# Side-chain substitutions in a nanobody designed against ribosomal protein bL21

The target was bL21, a protein of the bacterial large ribosomal subunit, with the sequence: MATKKKEITTAVAVIELGGKQFIVKEGDKVESEKLAAKEGDTITVKEVLLVNDGVETKVGTPYIEGASVSLKYDREALGEKVEIRKYKAKSRYRRTTGHRQTKSHLTVTGISLK

The starting nanobody had the sequence: QVQLVESGGGLVQAGGSLRLSCAASGLSISRHSMAWFRRAPGKEREFVAAILADIDFTYYADSVKGRFTISRDHAKNTVSLQMNSLRPEDTAVYYCAADGRSSSAMSIGERGLDYWGQGTRVTVSA

Structure prediction before any mutation:
């Protein structure tokens, strides 16, 4: 069933997640600091600072009451690699040991404004 | 190799205007969300403005809303920041930044963007 109002525009929100702010649209991938959730979980973010629905923009003070963004927790994965070189004194062979912080990967499934 | 090169900084009196430009190479501004940040003396970098890749949406920090306008020129592969009604507190090094991932949410926190320019200095005198 189509929505009550057919719009060509995509809704946009600004949210806080994992201590950082993101500008999101439905379908966007989000890489956040590790969250306490499992693959397949639905996460609802109520810390929504702004919503633009293609017609008007609502701005929170700091958050918009009744607004939320739904995300699916896709997977836990390693973030950007921090190279740590280990060097054996008498060998030309070098072994790079990467150290990466675990990140949460999510996909935005919806933006709701009441 | 991605490079972002800012230009247009300088000295201007309060109430004046400047237009900053960011030339991108190695990356298409049509496919990457772009942002401006600034760092005032003795302070952390703070978000100024963003423009999203896929839609014509712009977002501004409260401190610059109504005075600054972010825009892009796809033909020149440049992003601009028009700064009007400048105030002494706008004095900072201004940085152009880009999100390196297509279809990814843009992080607007201090460490959320993949590519950064070297900065251009703006000084607003009283």
């Amino acid at each position: 069933m189509a929505t009550k109002k057919k719009e060509i525009t995509t809704a946009v929100a600004v949210i806080e997640l994992g201590g950082k702010q993101f500008i999101v649209k439905e379908g966007d991938k989000v890489e956040s600091e590790k969250l306490a959730a499992k693959e397949g979980d639905t996460i609802t973010v109520k810390e929504v600072l702004l919503v633009n629905d293609g017609v008007e923009t609502k701005v929170g003070t700091p958050y918009i009451e009744g607004a939320s963004v739904s995300l699916k927790y896709d997977r836990e994965a390693l973030g950007e690699k921090v190279e740590i070189r280990k060097y054996k004194a008498k060998s030309r062979y070098r072994r790079t040991t990467g150290h990466r912080q675990t990140k949460s990967h999510l996909t935005v499934t919806g933006i709701s404004l009441k | 190799q991605v490079q972002l090169v800012e230009s247009g900084g300088g000295l201007v009196q309060a109430g004046g205007s400047l237009r900053l430009s960011c030339a991108a190479s190695g990356l298409s501004i049509s496919r990457h969300s772009m942002a401006w940040f600034r760092r005032a003396p003795g302070k952390e970098r703070e978000f100024v403005a963003a423009i999203l890749a896929d839609i014509d949406f712009t977002y501004y920090a409260d401190s610059v809303k109504g005075r600054f306008t972010i825009s892009r020129d796809h033909a020149k592969n440049t992003v601009s920041l028009q700064m009007n009604s400048l105030r002494p507190e706008d004095t900072a090094v201004y940085y152009c930044a880009a999100d390196g991932r297509s279809s990814s949410a843009m992080s607007i926190g201090e460490r959320g963007l993949d590519y950064w320019g070297q900065g251009t200095r703006v000084t607003v005198s009283a």

Residues were numbered sequentially along each chain, not by an antibody convention. Nothing was measured in the laboratory: structures and outcomes alike came from computational prediction.

The site consisted mostly of β-strands. The nanobody's CDR3 formed backbone-to-backbone hydrogen bonds from Ser103 and Ala105 to target Lys29, from Met106 to target Ile23, and from Ile108 to target Gln21. Ala105 and Ser107 also rested against target Phe22. In CDR2, Phe57 and Tyr59 together covered a largely nonpolar patch of target Val12, Val14, Ile23, Leu50 and Asn52, while Leu52 and Ile55 met target Ile23 and Lys25, respectively.

Each mutant was made from, and compared with, the current lead, initially the starting nanobody.

## 1. Aspartate in place of Ser103

The mutant with aspartate in place of Ser103 outperformed the starting design in silico and became the current lead. Both residues made the same backbone hydrogen bond to target Lys29. A negative charge may have suited the neighbourhood of that lysine, but no new contact explained the gain.

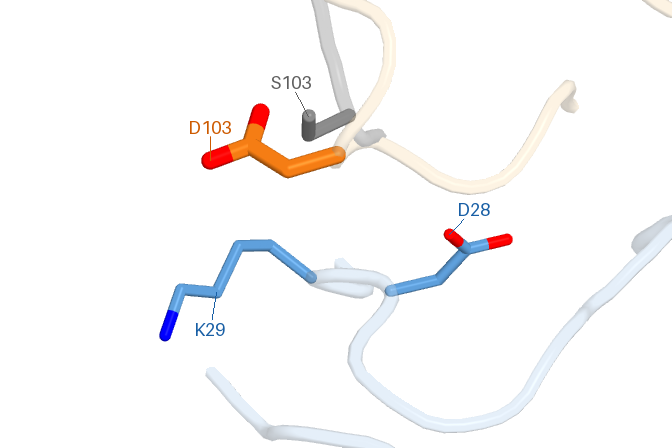
Aspartate (orange) in place of Ser103 (gray), with target Asp28 and Lys29 in blue. The close-ups each come from a single predicted structure, whose polar contacts are dashed; the text goes by what most predictions agree on, which may be fewer bonds.

## 2. Alanine in place of Tyr59

With alanine in place of Tyr59, the nanobody was predicted to bind far worse. The tyrosine had lain against target Val14, Ile23 and Leu50, whereas the mutant could not be placed reliably on the target. A methyl group was probably too small to cover this nonpolar surface.

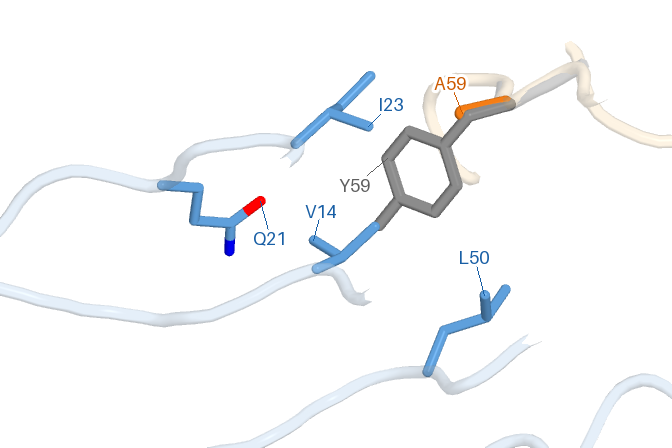
Alanine in place of Tyr59, superimposed on the earlier design's pose, with target Val14, Gln21, Ile23 and Leu50.

## 3. Arginine in place of Tyr59

Arginine in place of Tyr59 also underperformed severely in silico, again leaving the binding geometry uncertain. Bulk alone was apparently insufficient: a flexible, charged side chain would be a poor substitute for a ring against the target's aliphatic residues.

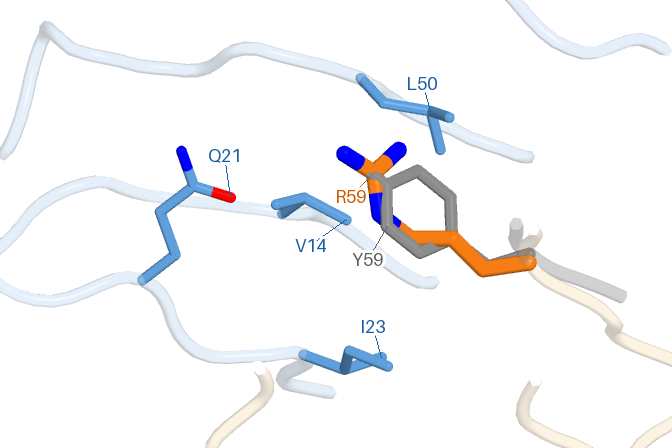
Arginine in place of Tyr59, beside target Val14, Gln21, Ile23 and Leu50.

## 4. Isoleucine in place of Leu52

Isoleucine in place of Leu52 left predicted binding about the same and was not retained. Leucine touched target Val12 and Ile23 in the current lead, but its isomer reached only Ile23, and nanobody Met106 lost its packing against that residue. These small rearrangements seemed to be tolerated.

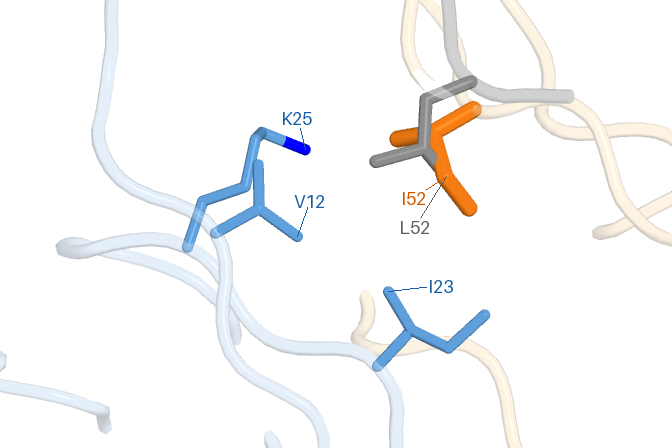
Isoleucine in place of Leu52, with target Val12, Ile23 and Lys25.

## 5. Alanine in place of Ser104

The mutant carrying alanine in place of Ser104 roughly matched the current lead in silico and was set aside. Either residue at this CDR3 position only grazed target Asp28 and Lys29, suggesting that the serine hydroxyl contributed little.

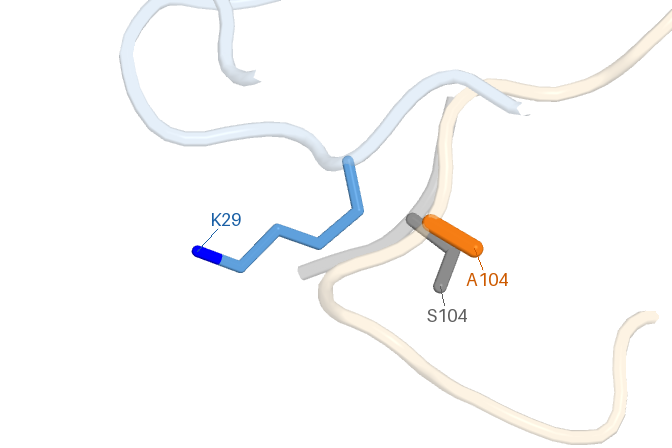
Alanine in place of Ser104, near target Lys29.

## 6. Aspartate in place of Gly109

Aspartate in place of Gly109 gave a mutant predicted to bind better, which became the current lead. Glycine had scarcely reached target Gln21, whereas aspartate lay against target Lys20. Nanobody Ala105 also gained contact with target Val24. Placing a carboxylate beside a positively charged lysine plausibly accounted for the improvement.

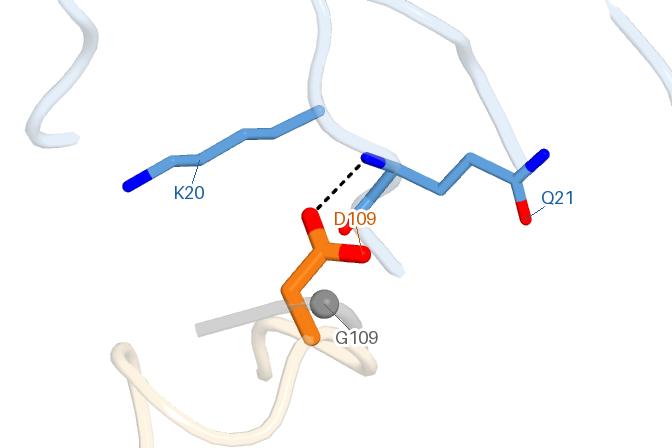
Aspartate in place of Gly109, with target Lys20 and Gln21.

## 7. Aspartate in place of Ser104

Predicted binding was essentially unchanged by aspartate in place of Ser104, so serine stayed. Like serine, aspartate merely brushed target Asp28 and Lys29. An acidic group near a lysine was thus no guarantee of a gain.

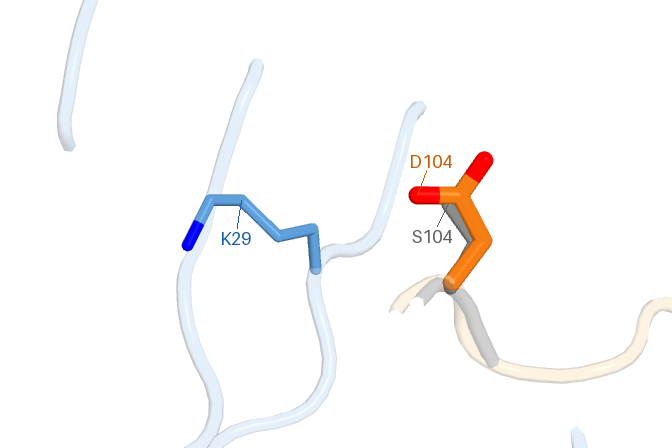
Aspartate in place of Ser104, near target Lys29.

## 8. Phenylalanine in place of Tyr59

Phenylalanine in place of Tyr59 underperformed the current lead in silico. The ring still met target Val14, Ile23 and Leu50, which may be why the penalty was smaller than with alanine or arginine. The loss pointed to a role for the tyrosine hydroxyl, although the contacts did not reveal one.

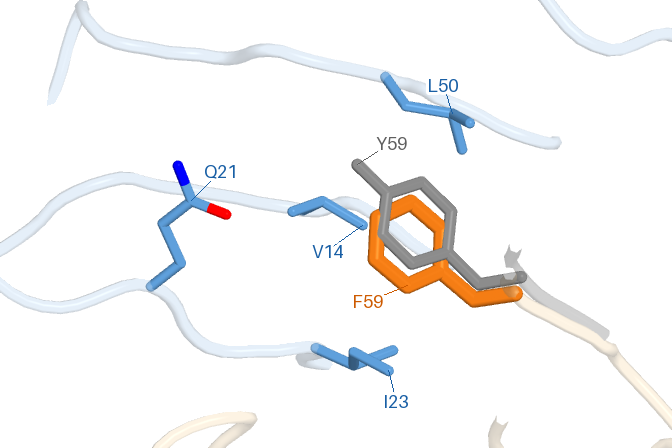
Phenylalanine in place of Tyr59, with target Val14, Gln21, Ile23 and Leu50.

## 9. Methionine in place of Ala105

The nanobody was predicted to bind far worse with methionine in place of Ala105. Alanine had sat against target Phe22, Val24 and Asp28, its backbone bonded to target Lys29. Methionine preserved all of this and added target Val30, so no missing contact explained the result. The longer side chain may have crowded a spot where the two backbones ran close together.

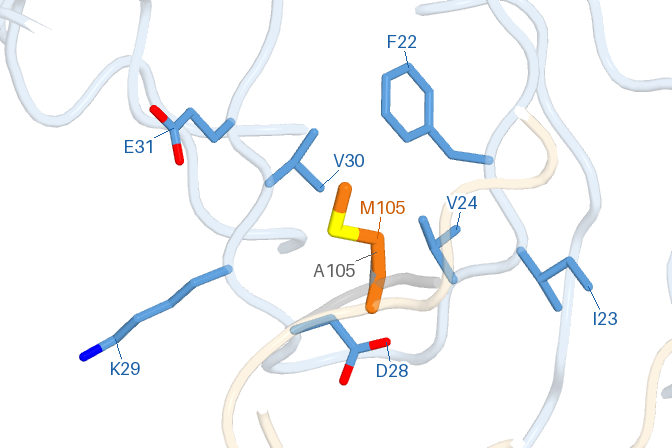
Methionine in place of Ala105, among target residues including Phe22, Val24, Asp28, Lys29 and Val30.

## 10. Phenylalanine in place of Ala105

Phenylalanine in place of Ala105 likewise underperformed in silico, though less severely than methionine. The ring touched target Phe22, Lys29 and Val30, but contact with target Val24 and Asp28 disappeared, as did the backbone bonds from nanobody positions 103 and 105 to Lys29. Accommodating the ring probably shifted the loop away from the target strand.

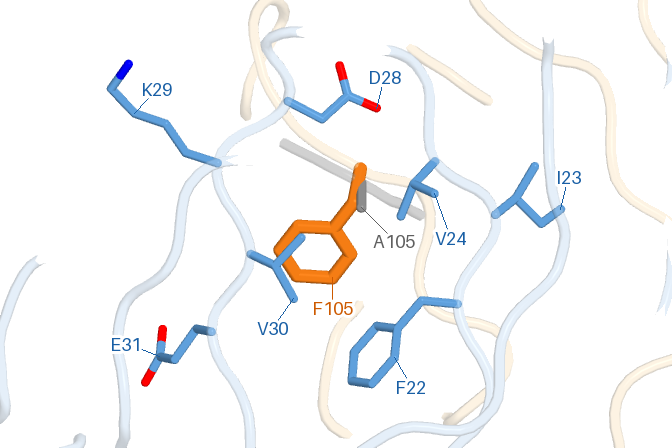
Phenylalanine in place of Ala105, among target residues including Phe22, Val24, Asp28, Lys29 and Val30.

## 11. Leucine in place of Arg111

Leucine in place of Arg111 made no appreciable difference in silico and was not carried forward. The CDR3 arginine had been close to the similarly charged target Lys20, while leucine made no consistent contact. Any repulsion it relieved was presumably minor.

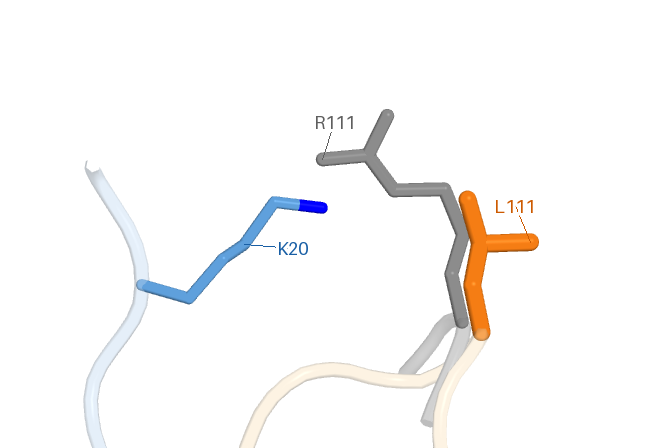
Leucine in place of Arg111, with target Lys20.

## 12. Lysine in place of Phe57

Lysine in place of Phe57 yielded a mutant predicted to bind far worse. Phenylalanine had spanned target Val12, Ile23, Leu50 and Asn52; with lysine, no dependable arrangement of the complex emerged. Losing the ring and bringing a charge onto a mostly hydrophobic surface could both have contributed.

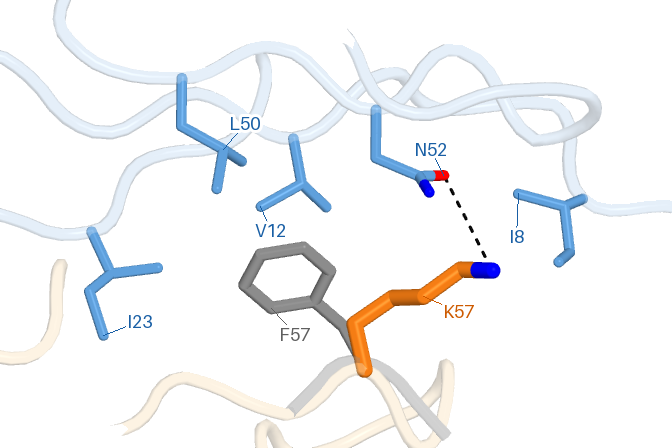
Lysine in place of Phe57, with target Ile8, Val12, Ile23, Leu50 and Asn52.

## 13. Leucine in place of Ile108

With leucine in place of Ile108, the mutant outperformed the current lead by a wide margin in silico and replaced it. Both isomers formed a backbone bond to target Gln21 and leaned on target Gln21 and Ile23. Elsewhere, nanobody Tyr59 ceased to touch Ile23. These contacts did not account for the gain. Moving the branch point one carbon away from the backbone may have allowed a more comfortable fit.

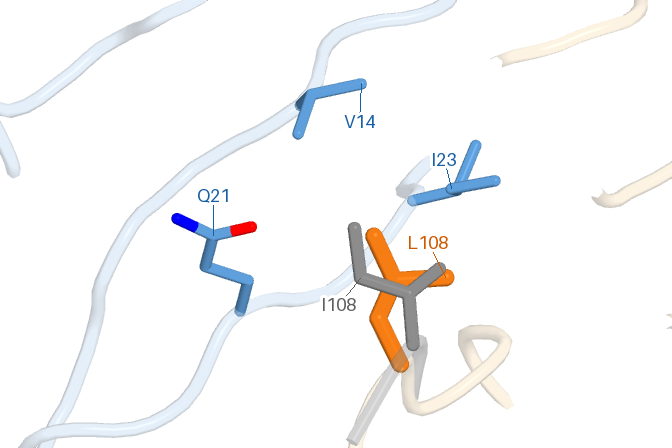
Leucine in place of Ile108, with target Val14, Gln21 and Ile23.

## 14. Serine in place of Asp103

Restoring serine in place of Asp103 left predicted binding about level, and aspartate was kept. The backbone bond to target Lys29 persisted. Aspartate's earlier advantage was no longer evident, perhaps because it mattered less once Leu108 and Asp109 were present in the loop.

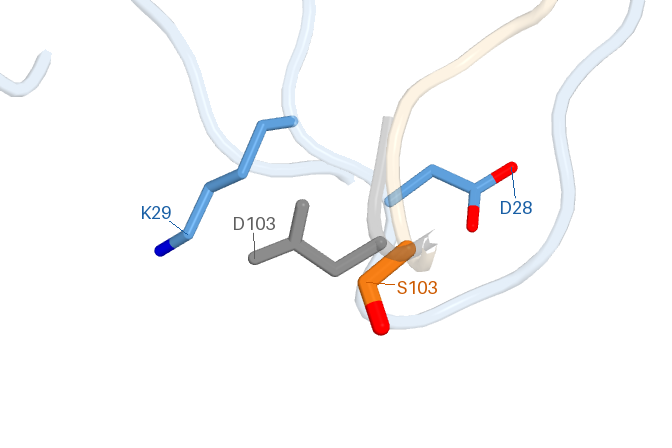
Serine in place of Asp103, with target Asp28 and Lys29.

## 15. Valine in place of Ile29

Valine in place of the nanobody's Ile29 performed on a par with the current lead in silico and was not adopted. Neither residue at this CDR1 position engaged the target consistently, in keeping with the neutral result.

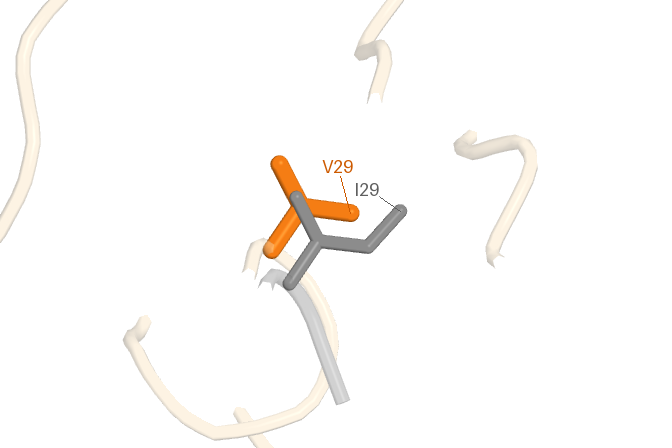
Valine in place of nanobody Ile29, with no target residue near enough to be drawn.

## 16. Tyrosine in place of Arg111

The mutant with tyrosine in place of Arg111 was predicted to bind about as well as the current lead, which was retained. Arginine had no persistent target contact in this background, and the aromatic ring established none.

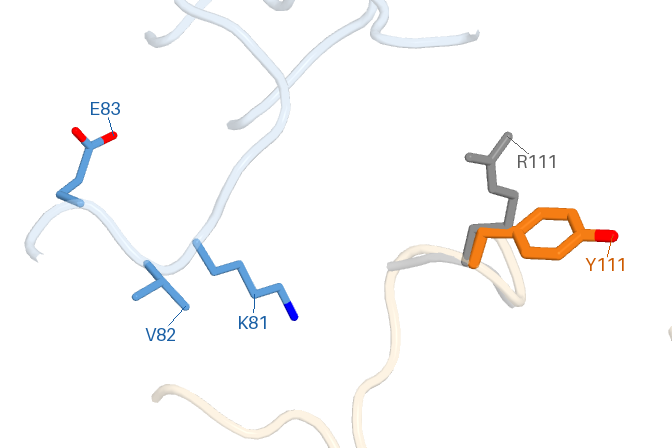
Tyrosine in place of Arg111, with target Lys81, Val82 and Glu83.

## 17. Threonine in place of Asp103

Threonine in place of Asp103 was effectively neutral in silico and was not kept. The backbone bond to target Lys29 survived, although nanobody Ala105 lost contact with target Val24. Position 103 appeared to act mainly through its backbone, a role that all three small polar residues could fill.

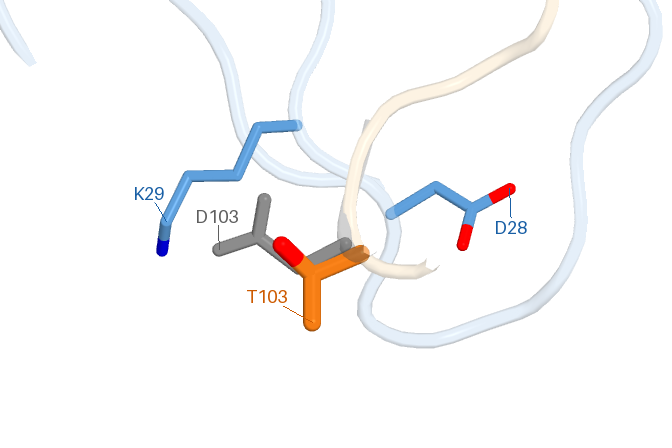
Threonine in place of Asp103, with target Asp28 and Lys29.

## 18. Lysine in place of Ala105

Lysine in place of Ala105 greatly underperformed in silico. It kept alanine's contact with target Phe22 but lost both the contact with target Val24 and the backbone bond to target Lys29. As with methionine and phenylalanine, limited room was a likely cause, here possibly compounded by a charge in nonpolar surroundings.

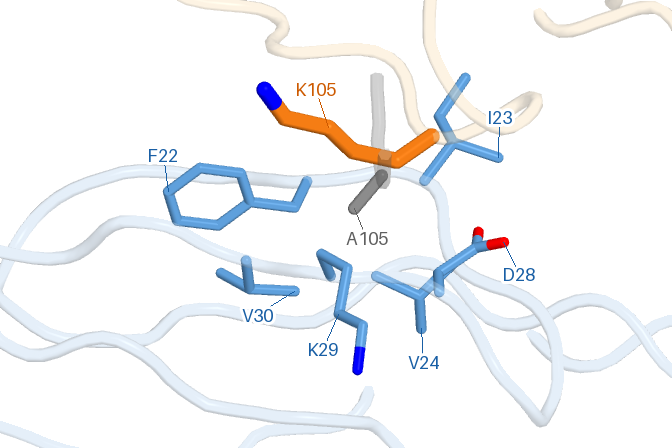
Lysine in place of Ala105, among target residues including Phe22, Val24 and Lys29.

## The final design and the preferences of the site

The best design was mutant 13, with aspartate in place of Ser103, leucine in place of Ile108 and aspartate in place of Gly109. Its sequence was: QVQLVESGGGLVQAGGSLRLSCAASGLSISRHSMAWFRRAPGKEREFVAAILADIDFTYYADSVKGRFTISRDHAKNTVSLQMNSLRPEDTAVYYCAADGRSDSAMSLDERGLDYWGQGTRVTVSA

It was predicted to bind far better than the starting nanobody. Its confidently modelled interface included salt bridges from nanobody Asp109 to target Lys20 and from nanobody Asp54 to target Lys25.

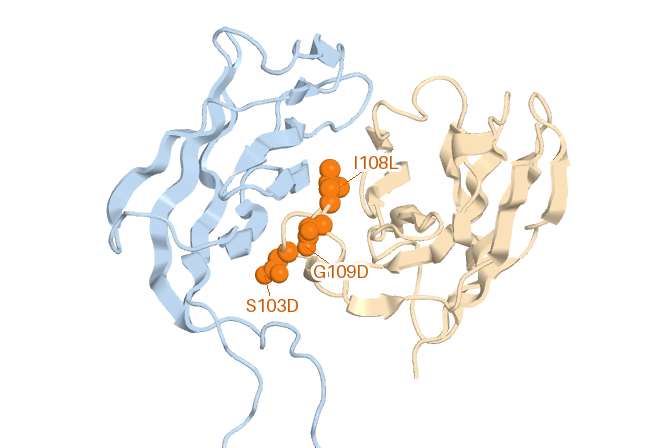
The final complex, with the target in pale blue, the nanobody in pale orange and the side chains that differ from the start as orange spheres.

Overall, the predictions favored a CDR3 whose backbone paired with target Gln21, Ile23 and Lys29 through nanobody positions 108, 106, 105 and 103. Within that loop they preferred a small side chain, alanine, at 105, leucine over isoleucine at 108, and aspartate at 109 facing target Lys20. In CDR2 they favored aromatic cover for the target's nonpolar patch, with phenylalanine at 57 and specifically tyrosine at 59. Nanobody positions 29, 52, 104 and 111 tolerated the substitutions tried, as did 103 in the final background. The changes to avoid, by these predictions, were enlarging residue 105, placing a positive charge at 57 or 59, and removing the ring or hydroxyl of Tyr59.